Nanobody designs against a Lactococcus lactis flavodoxin domain-containing protein

The target was a flavodoxin domain-containing protein from Lactococcus lactis, with this sequence: MRTLIAYAGKTGNTAKCARKLAIHLNQVTLVDLNAEVVNPKDFDAVIVASPVYSHKFERSVGSFLKKYQEILQTKPFAAFVTMVEYDSFTKVIKKEIAEPLRKKAVAIANFGGEVNNSTPFN

The starting nanobody, numbered sequentially along the chain, was: QVQLAESGGGLVQAGGSLRLSCAASGRGVKLMLMGWFRQAPGKERDFVAGITLSSGSTYYADSVKGRFTITRDNYKNTLYLQMDSLKPEDTAVYYCKGLYQGSRTGREFVVWGQGTLVTVSS

Co-folded model of the target and the binder:
Amino acid sequence: MRTLIAYAGKTGNTAKCARKLAIHLNQVTLVDLNAEVVNPKDFDAVIVASPVYSHKFERSVGSFLKKYQEILQTKPFAAFVTMVEYDSFTKVIKKEIAEPLRKKAVAIANFGGEVNNSTPFN
Amino acid sequence: QVQLAESGGGLVQAGGSLRLSCAASGRGVKLMLMGWFRQAPGKERDFVAGITLSSGSTYYADSVKGRFTITRDNYKNTLYLQMDSLKPEDTAVYYCKGLYQGSRTGREFVVWGQGTLVTVSS
């Protein structure tokens, strides 16, 4: 199963979390949406990931979700955010991910702010 | 296109040793980190040992610390796992995994080997 992880910010905490997740999955491609376009139709499953500042996803992630909403609804879909304001998580998710996709998602999670003492493998 | 090939598995008595090899092939990619994972029958896949290429830092699961040693041959793009003091509980299929970055696009991807069977008899 070919999985896409489409995220924003190659040098940030979101990228670190994406890489840790990827090493535990089979056949994963990671794409920084700030740097490159990708069509999710080329993959069997999709994970999107974004940092959250001021209650919004990175613009590239929001645009990706909007552009490909119909395709993403046909595939296994999950999302995660890296945000420190935990109380706003549900509000941000409801705002940034349309209800049909949000309701079908296998998982939507907050991995929090920067994680110290973790390894690249766990 | 990157390929990983594991070798060195086999049948060994408890207390014995084996050395696994993982040979990487492919052009236009940068290896970021590599690791060994294993899957025993009926169990989930577990992390065994890993190495980051930027720092050379090594990481081990608690169950193998002091018995297993991960090393890399800088010239051959080959990852080794020296397994000493083997126990029947180490019986599993061992998989090599790598996180790579494409030199042209910067796109990252995980590559997974076919696996090599290690059987430790009592």
């Amino acid at each position: 199963m070919r999985t896409l992880i489409a995220y924003a910010g190659k040098t940030g905490n979101t990228a670190k979390c994406a890489r840790k997740l990827a090493i535990h999955l089979n056949q994963v491609t990671l794409v920084d949406l700030n740097a490159e376009v990708v069509n999710p139709k080329d993959f069997d499953a999709v994970i999107v990931a974004s940092p959250v500042y001021s209650h919004k996803f990175e613009r590239s992630v929001g645009s990706f979700l909007k552009k490909y909403q119909e395709i993403l609804q046909t595939k296994p879909f999950a999302a995660f955010v890296t945000m420190v304001e935990y109380d706003s998580f549900t509000k941000v998710i409801k705002k940034e991910i349309a209800e049909p996709l949000r309701k079908k998602a296998v998982a939507i999670a907050n991995f929090g702010g920067e994680v110290n003492n973790s390894t690249p493998f766990n | 296109q990157v390929q990983l090939a594991e070798s060195g598995g086999g049948l060994v008595q408890a207390g014995g040793s084996l050395r696994l090899s993982c040979a990487a092939s492919g052009r236009g990619v940068k290896l970021m980190l590599m690791g060994w994972f294993r899957q025993a029958p009926g169990k989930e896949r577990d992390f065994v040992a890993g190495i980051t290429l930027s720092s050379g830092s090594t990481y081990y699961a608690d169950s193998v610390k002091g018995r297993f040693t991960i090393t890399r041959d800088n010239y051959k793009n080959t990852l080794y796992l020296q397994m000493d003091s083997l126990k029947p509980e180490d019986t599993a299929v061992y998989y090599c995994k790598g996180l790579y970055q494409g030199s042209r696009t910067g796109r990252e991807f995980v590559v997974w080997g076919q696996g090599t069977l290690v059987t430790v008899s009592s």

All structures and binding effects described here were computed, and none was measured.

The predicted outcome of Leu33Asp+Ser103Gly was a large loss against the starting design, with no reliable binding pose. Leu33, in the binder's CDR1 loop, had rested on target Ile23 and Phe121, while Ser103 in CDR3 had no steady contact. A charge beside those hydrophobic residues was a plausible cost, though glycine may also have loosened CDR3.

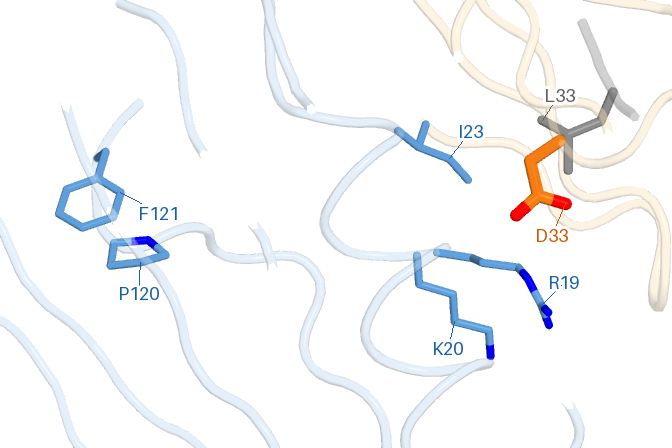
Leu33Asp near target Ile23, Pro120 and Phe121, with the old side chain in gray, the new one in orange and target residues in blue. Only one of the repeated predictions is pictured each time, with dashes for its possible hydrogen bonds; the description keeps to bonds found in a majority of the models.

The next design carried Glu108Thr, which sharply worsened predicted binding and left the pose uncertain. In CDR3, Glu108 had formed a salt bridge with target Arg19, packed against Arg19 and Leu30, and paired its backbone with Leu30. Short, branched threonine may have lacked the reach to cover this patch.

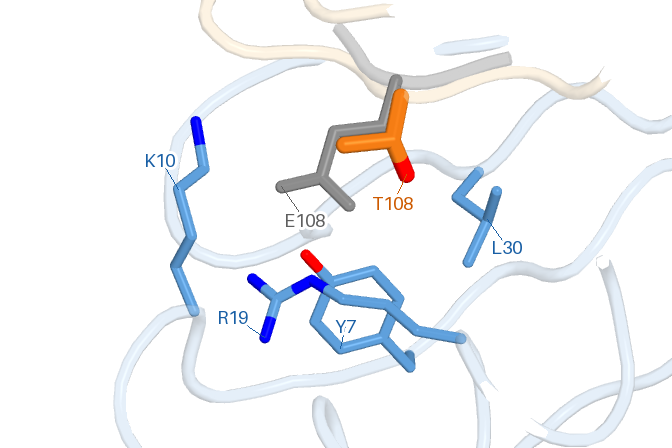
Glu108Thr, laid onto the earlier pose, near target Arg19 and Leu30.

When Met34Tyr+Arg107Lys was modelled, it came out far behind the best design so far and found no dependable pose. Met34 in CDR1 had only grazed target Phe121, whereas Arg107 in CDR3 had lain across Thr29, Val31 and Glu36, forming a salt bridge with the last. Lysine preserved the charge, so its different shape or the bulk of tyrosine could have been responsible.

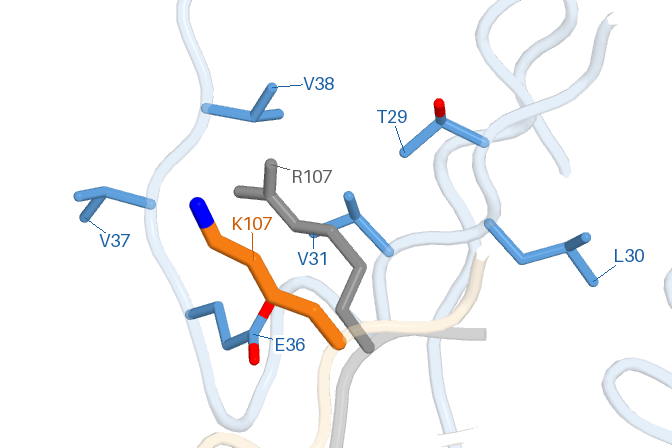
Arg107Lys near target Thr29, Val31 and Glu36.

For Leu99Trp, the computed result was a large loss. Leu99 in CDR3 had packed against target Arg19, and its replacement gave no trustworthy pose. The much larger ring probably did not fit beside the target's helix.

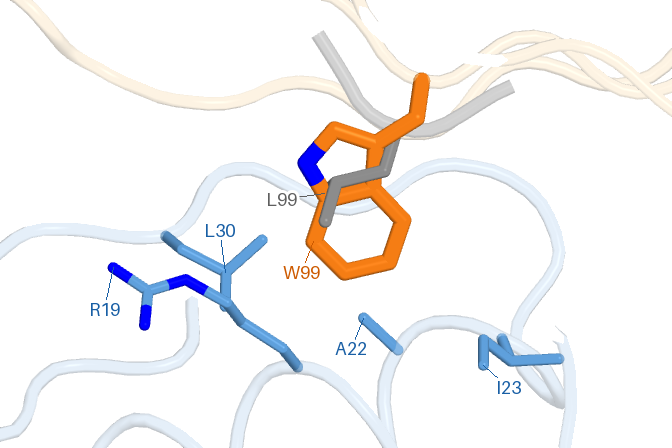
Leu99Trp near target Arg19, Ala22, Ile23 and Leu30.

Thr52Lys+Gln101Asp left predicted binding about the same and was not kept. In CDR3, Asp101 turned a glancing contact with target Lys10 into a salt bridge, but in CDR2, Lys52 gave up most of threonine's packing on Pro120. Binder Leu33 also traded target Ile23 for Pro120, and Gly106 gained a backbone hydrogen bond with target Asp32. Gains and losses may have cancelled.

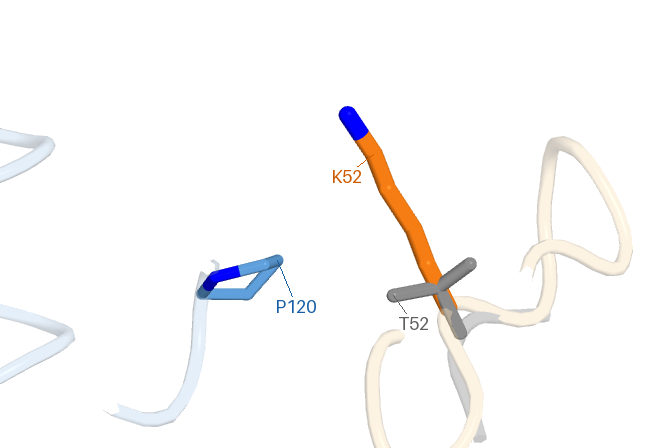
Thr52Lys near target Pro120.

Modelling placed Lys97Thr+Arg107Asn far behind the best design so far, without a settled pose. Lys97 in CDR3 had packed on target Ile23 and donated a hydrogen bond to its backbone, which threonine was probably too short to reach. Asparagine also removed the charge that paired with target Glu36, so the loss could not be assigned to either change.

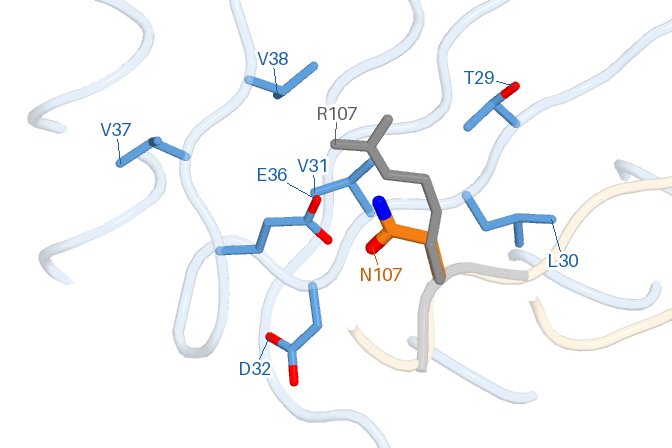
Arg107Asn, laid onto the earlier pose, near target Thr29, Val31 and Glu36.

The predicted effect of Leu33Ser+Arg107Val was an improvement, and both changes were carried forward. Ser33 only brushed target Ile23, while Val107 packed on Val31 and Glu36 without the old salt bridge, which was evidently dispensable. The pose shifted. Binder Met32 reached target Arg19, and framework Phe37 moved from Ile23 onto Leu25 and Asn26. Framework Phe47 left target Phe121, and Arg45 lost its hydrogen bond to Asn26. The smaller side chains may have allowed the nanobody to settle more favorably.

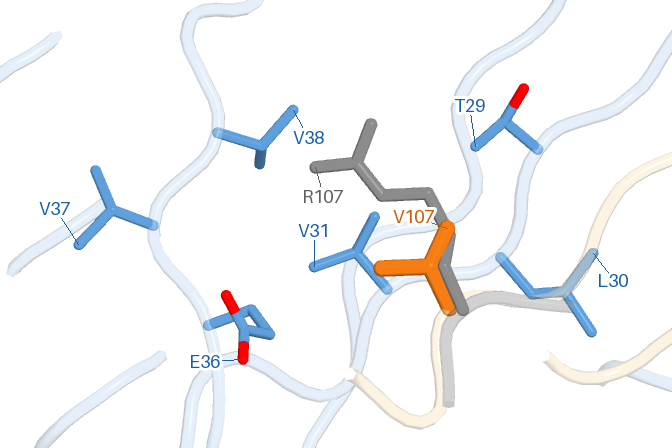
Arg107Val near target Thr29, Val31 and Glu36.

Gly50Glu made predicted binding much worse, and no convincing pose remained. Gly50 in CDR2 had just touched target Ile23. Glutamate probably forced both bulk and charge into a tight, hydrophobic space.

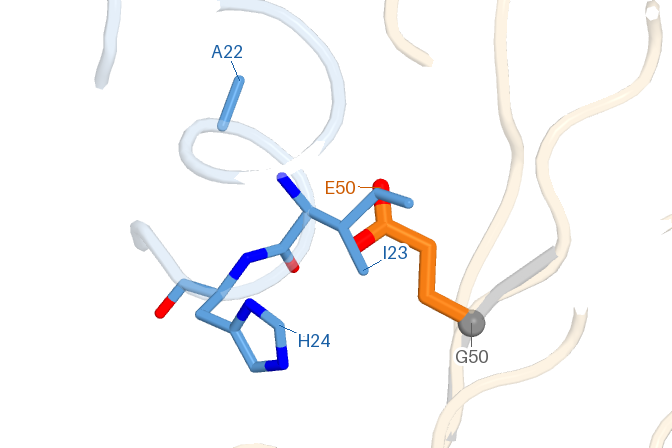
Gly50Glu, laid onto the earlier pose, near target Ala22, Ile23 and His24.

With Ser33Glu+Tyr59Asp, the design was expected to fall far behind the best design so far, and its pose was unresolved. Ser33 had sat at the edge of target Ile23, and Tyr59 in CDR2 had covered Ile23 and His24. Losing the ring or bringing acids to this patch could each have hurt.

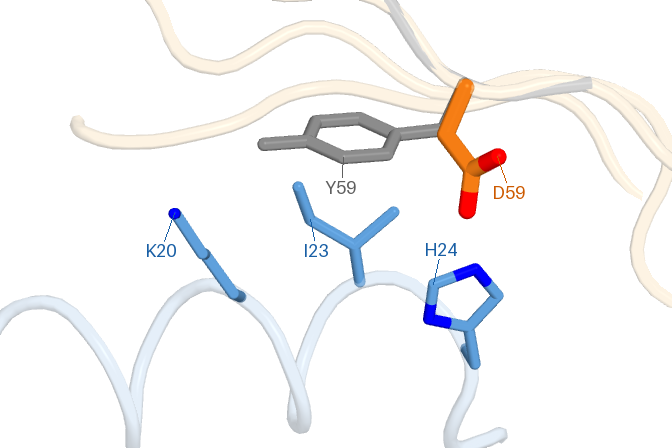
Tyr59Asp, laid onto the earlier pose, near target Lys20, Ile23 and His24.

The modelled outcome of Val107Tyr+Glu108Phe was a large loss, with no reliable pose. Val107 had packed on target Val31 and Glu36, and Glu108 had engaged Arg19 and Leu30. Adjacent rings may have crowded the target's strand, but neither change was tested alone.

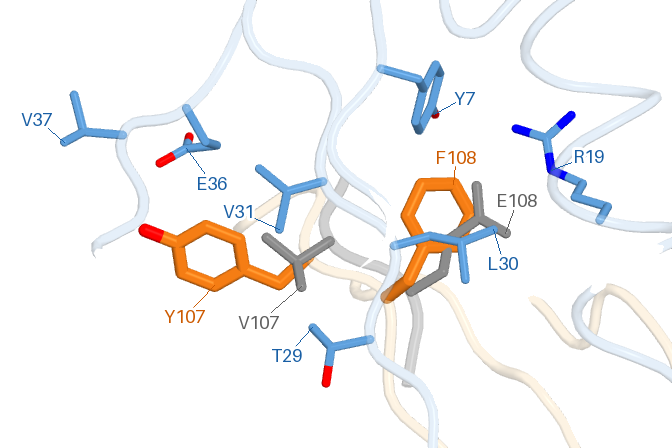
Val107Tyr+Glu108Phe, laid onto the earlier pose, near target Arg19, Leu30, Val31 and Glu36.

Lys97Glu+Val110Ser greatly weakened predicted binding and gave no dependable pose. Since the shift, Lys97 had hydrogen bonded to the backbone of target Ala22, Ile23 and Leu25, where the helix ends. Glutamate cannot normally donate to those carbonyls and probably repelled them. Serine may also have weakened the packing of Val110, in CDR3, on target Val28.

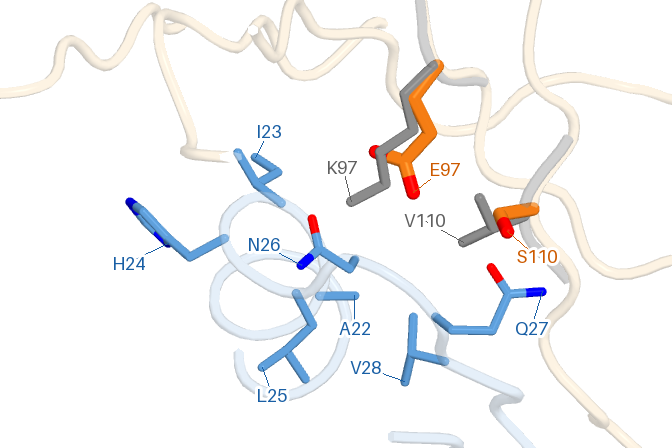
Lys97Glu+Val110Ser, laid onto the earlier pose, near target Ala22, Ile23, Leu25 and Val28.

When Ser103Tyr+Val110Thr was modelled, it came out far ahead and became the best design so far. Where valine had packed on target Val28, Thr110 packed on Gln27 and hydrogen bonded to the Val28 backbone through both its own backbone and its side chain. Binder Ser33 also settled against target Ile23. Threonine keeps valine's strand-favoring branch and adds a hydroxyl, making it the likelier contributor. Tyr103, like the serine before it, made no steady contact, though an indirect effect remained possible.

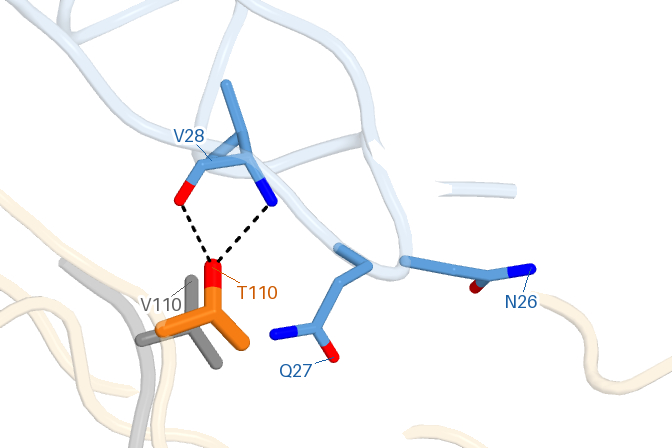
Val110Thr near target Asn26, Gln27 and Val28.

For Thr105Glu+Gly106Ser in CDR3, the predicted outcome was essentially no change, and the pair was dropped. Ser106 gained hydrogen bonds with target Glu36 and the Asp32 backbone, where glycine had held no steady contact, and binder Arg104 formed a salt bridge with Glu36. However, Glu105 gave up threonine's packing on Glu36 and hardly reached Lys10, while binder Val107 left target Val31. The loop seemed to exchange contacts without net benefit.

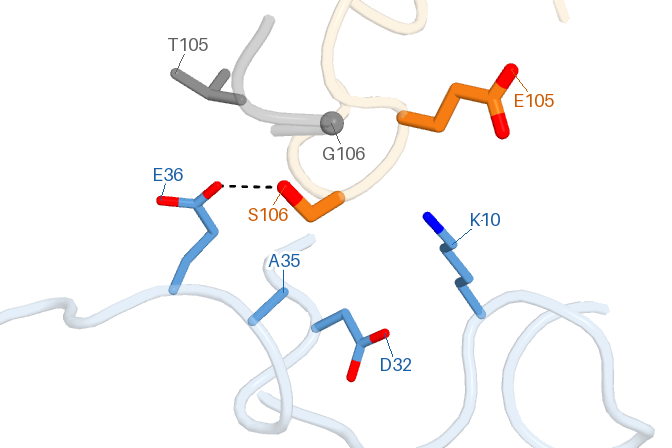
Thr105Glu+Gly106Ser near target Lys10, Asp32 and Glu36.

Phe109Leu improved predicted binding and was kept. Phenylalanine at this CDR3 position had only skimmed target Val28, whereas leucine packed on Thr29. Binder Arg104 gained packing and a salt bridge with target Glu36, and Thr105 hydrogen bonded to Lys10, although Lys97 lost its bond to Ile23 and Val107 left Val31. The smaller side chain may have let the loop lie better along the strand.

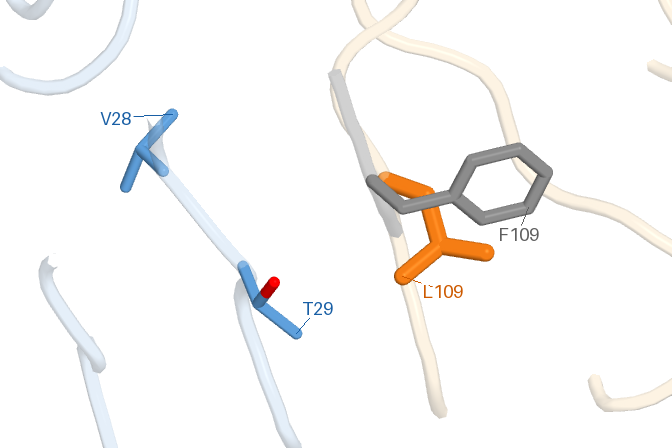
Phe109Leu near target Val28 and Thr29.

Thr110Asn came out far behind the best design so far in the predictions. Asparagine still hydrogen bonded to the backbone of target Val28, but threonine's backbone pairing with Val28 and packing on Gln27 were gone. Framework Trp112 also lost its hydrogen bond to target Gln27. Polarity alone was apparently insufficient without a shape suited to a strand.

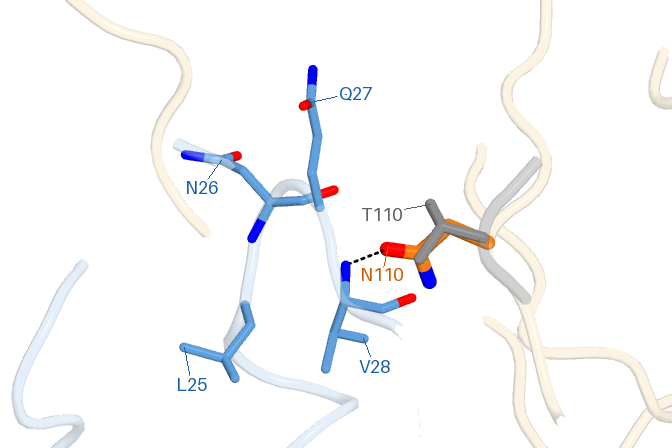
Thr110Asn near target Asn26, Gln27 and Val28.

The computed outcome of Glu108Trp was about level, so glutamate stayed. Tryptophan lost the salt bridge with target Arg19 but preserved the packing and backbone pairing with Leu30. Binder Met32 gained contact with target Leu30, and Val107 with Val31, while Thr105 lost its hydrogen bond to Lys10 and Trp112 its bond to Asn26. Extra packing may have compensated, suggesting that the threonine tried on the starting design had lacked more than charge.

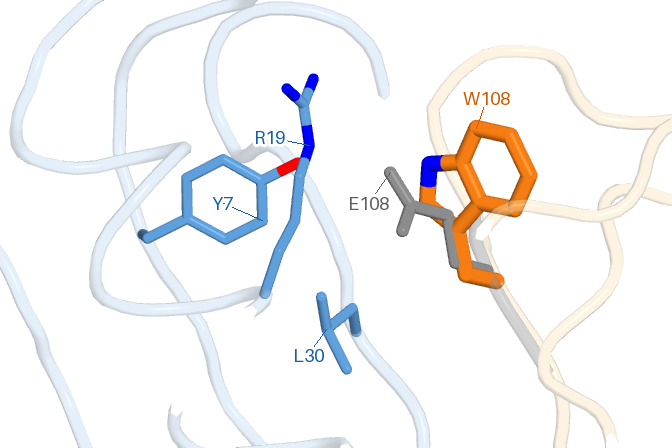
Glu108Trp near target Tyr7, Arg19 and Leu30.

Lys97Phe severely worsened predicted binding and left no credible pose. Lys97 had been donating hydrogen bonds to the backbone of target Ala22 and Leu25, which a phenyl ring cannot do. This single change supported the inference that the end of the helix needed a long, positively charged donor.

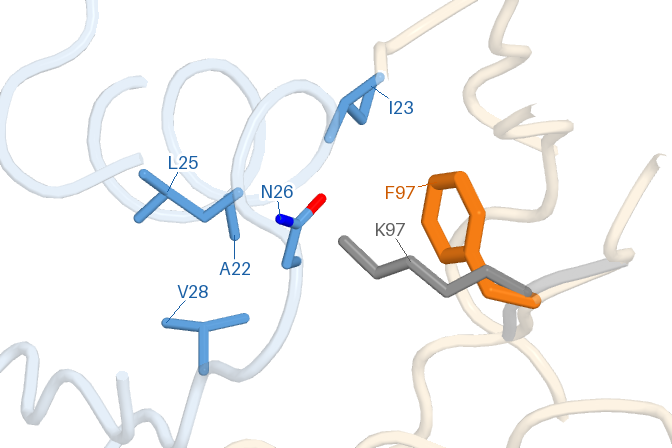
Lys97Phe, laid onto the earlier pose, near target Ala22, Ile23 and Leu25.

The best design overall carried Leu33Ser+Ser103Tyr+Arg107Val+Phe109Leu+Val110Thr. It had a confidently modelled interface and was predicted to bind far better than the start. Its sequence was: QVQLAESGGGLVQAGGSLRLSCAASGRGVKLMSMGWFRQAPGKERDFVAGITLSSGSTYYADSVKGRFTITRDNYKNTLYLQMDSLKPEDTAVYYCKGLYQGYRTGVELTVWGQGTLVTVSS

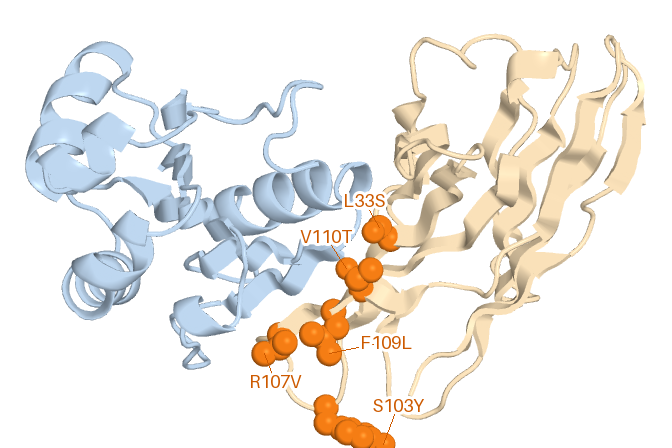
The final complex, with the target in pale blue, the binder in pale orange and side chains that differ from the start as orange spheres.

The predictions favored a CDR3 running along the target's strand, with binder residues 110, 108 and 106 pairing their backbones with target Val28, Leu30 and Asp32. They favored a branched hydroxyl side chain at 110, leucine over phenylalanine at 109, and glutamate or tryptophan to cover target Leu30 from 108. At the loop's tip, Arg104 and compact Val107 met target Glu36, and Thr105 reached Lys10. Around the target's helix, the preferred arrangement had binder Lys97 bonding to backbone carbonyls, small neutral residues at 33 and 50, and the rings of Phe37, Phe47 and Tyr59 covering the patch at Ile23 and His24. Framework Arg45 and Trp112 hydrogen bonded to target Asn26.

The predictions disfavored replacing binder Lys97, placing acids near target Ile23, and using tryptophan at binder position 99, threonine at 108 or asparagine at 110. The evidence against acids at 33 and 59 came only from paired changes. New salt bridges did not by themselves ensure better predicted binding.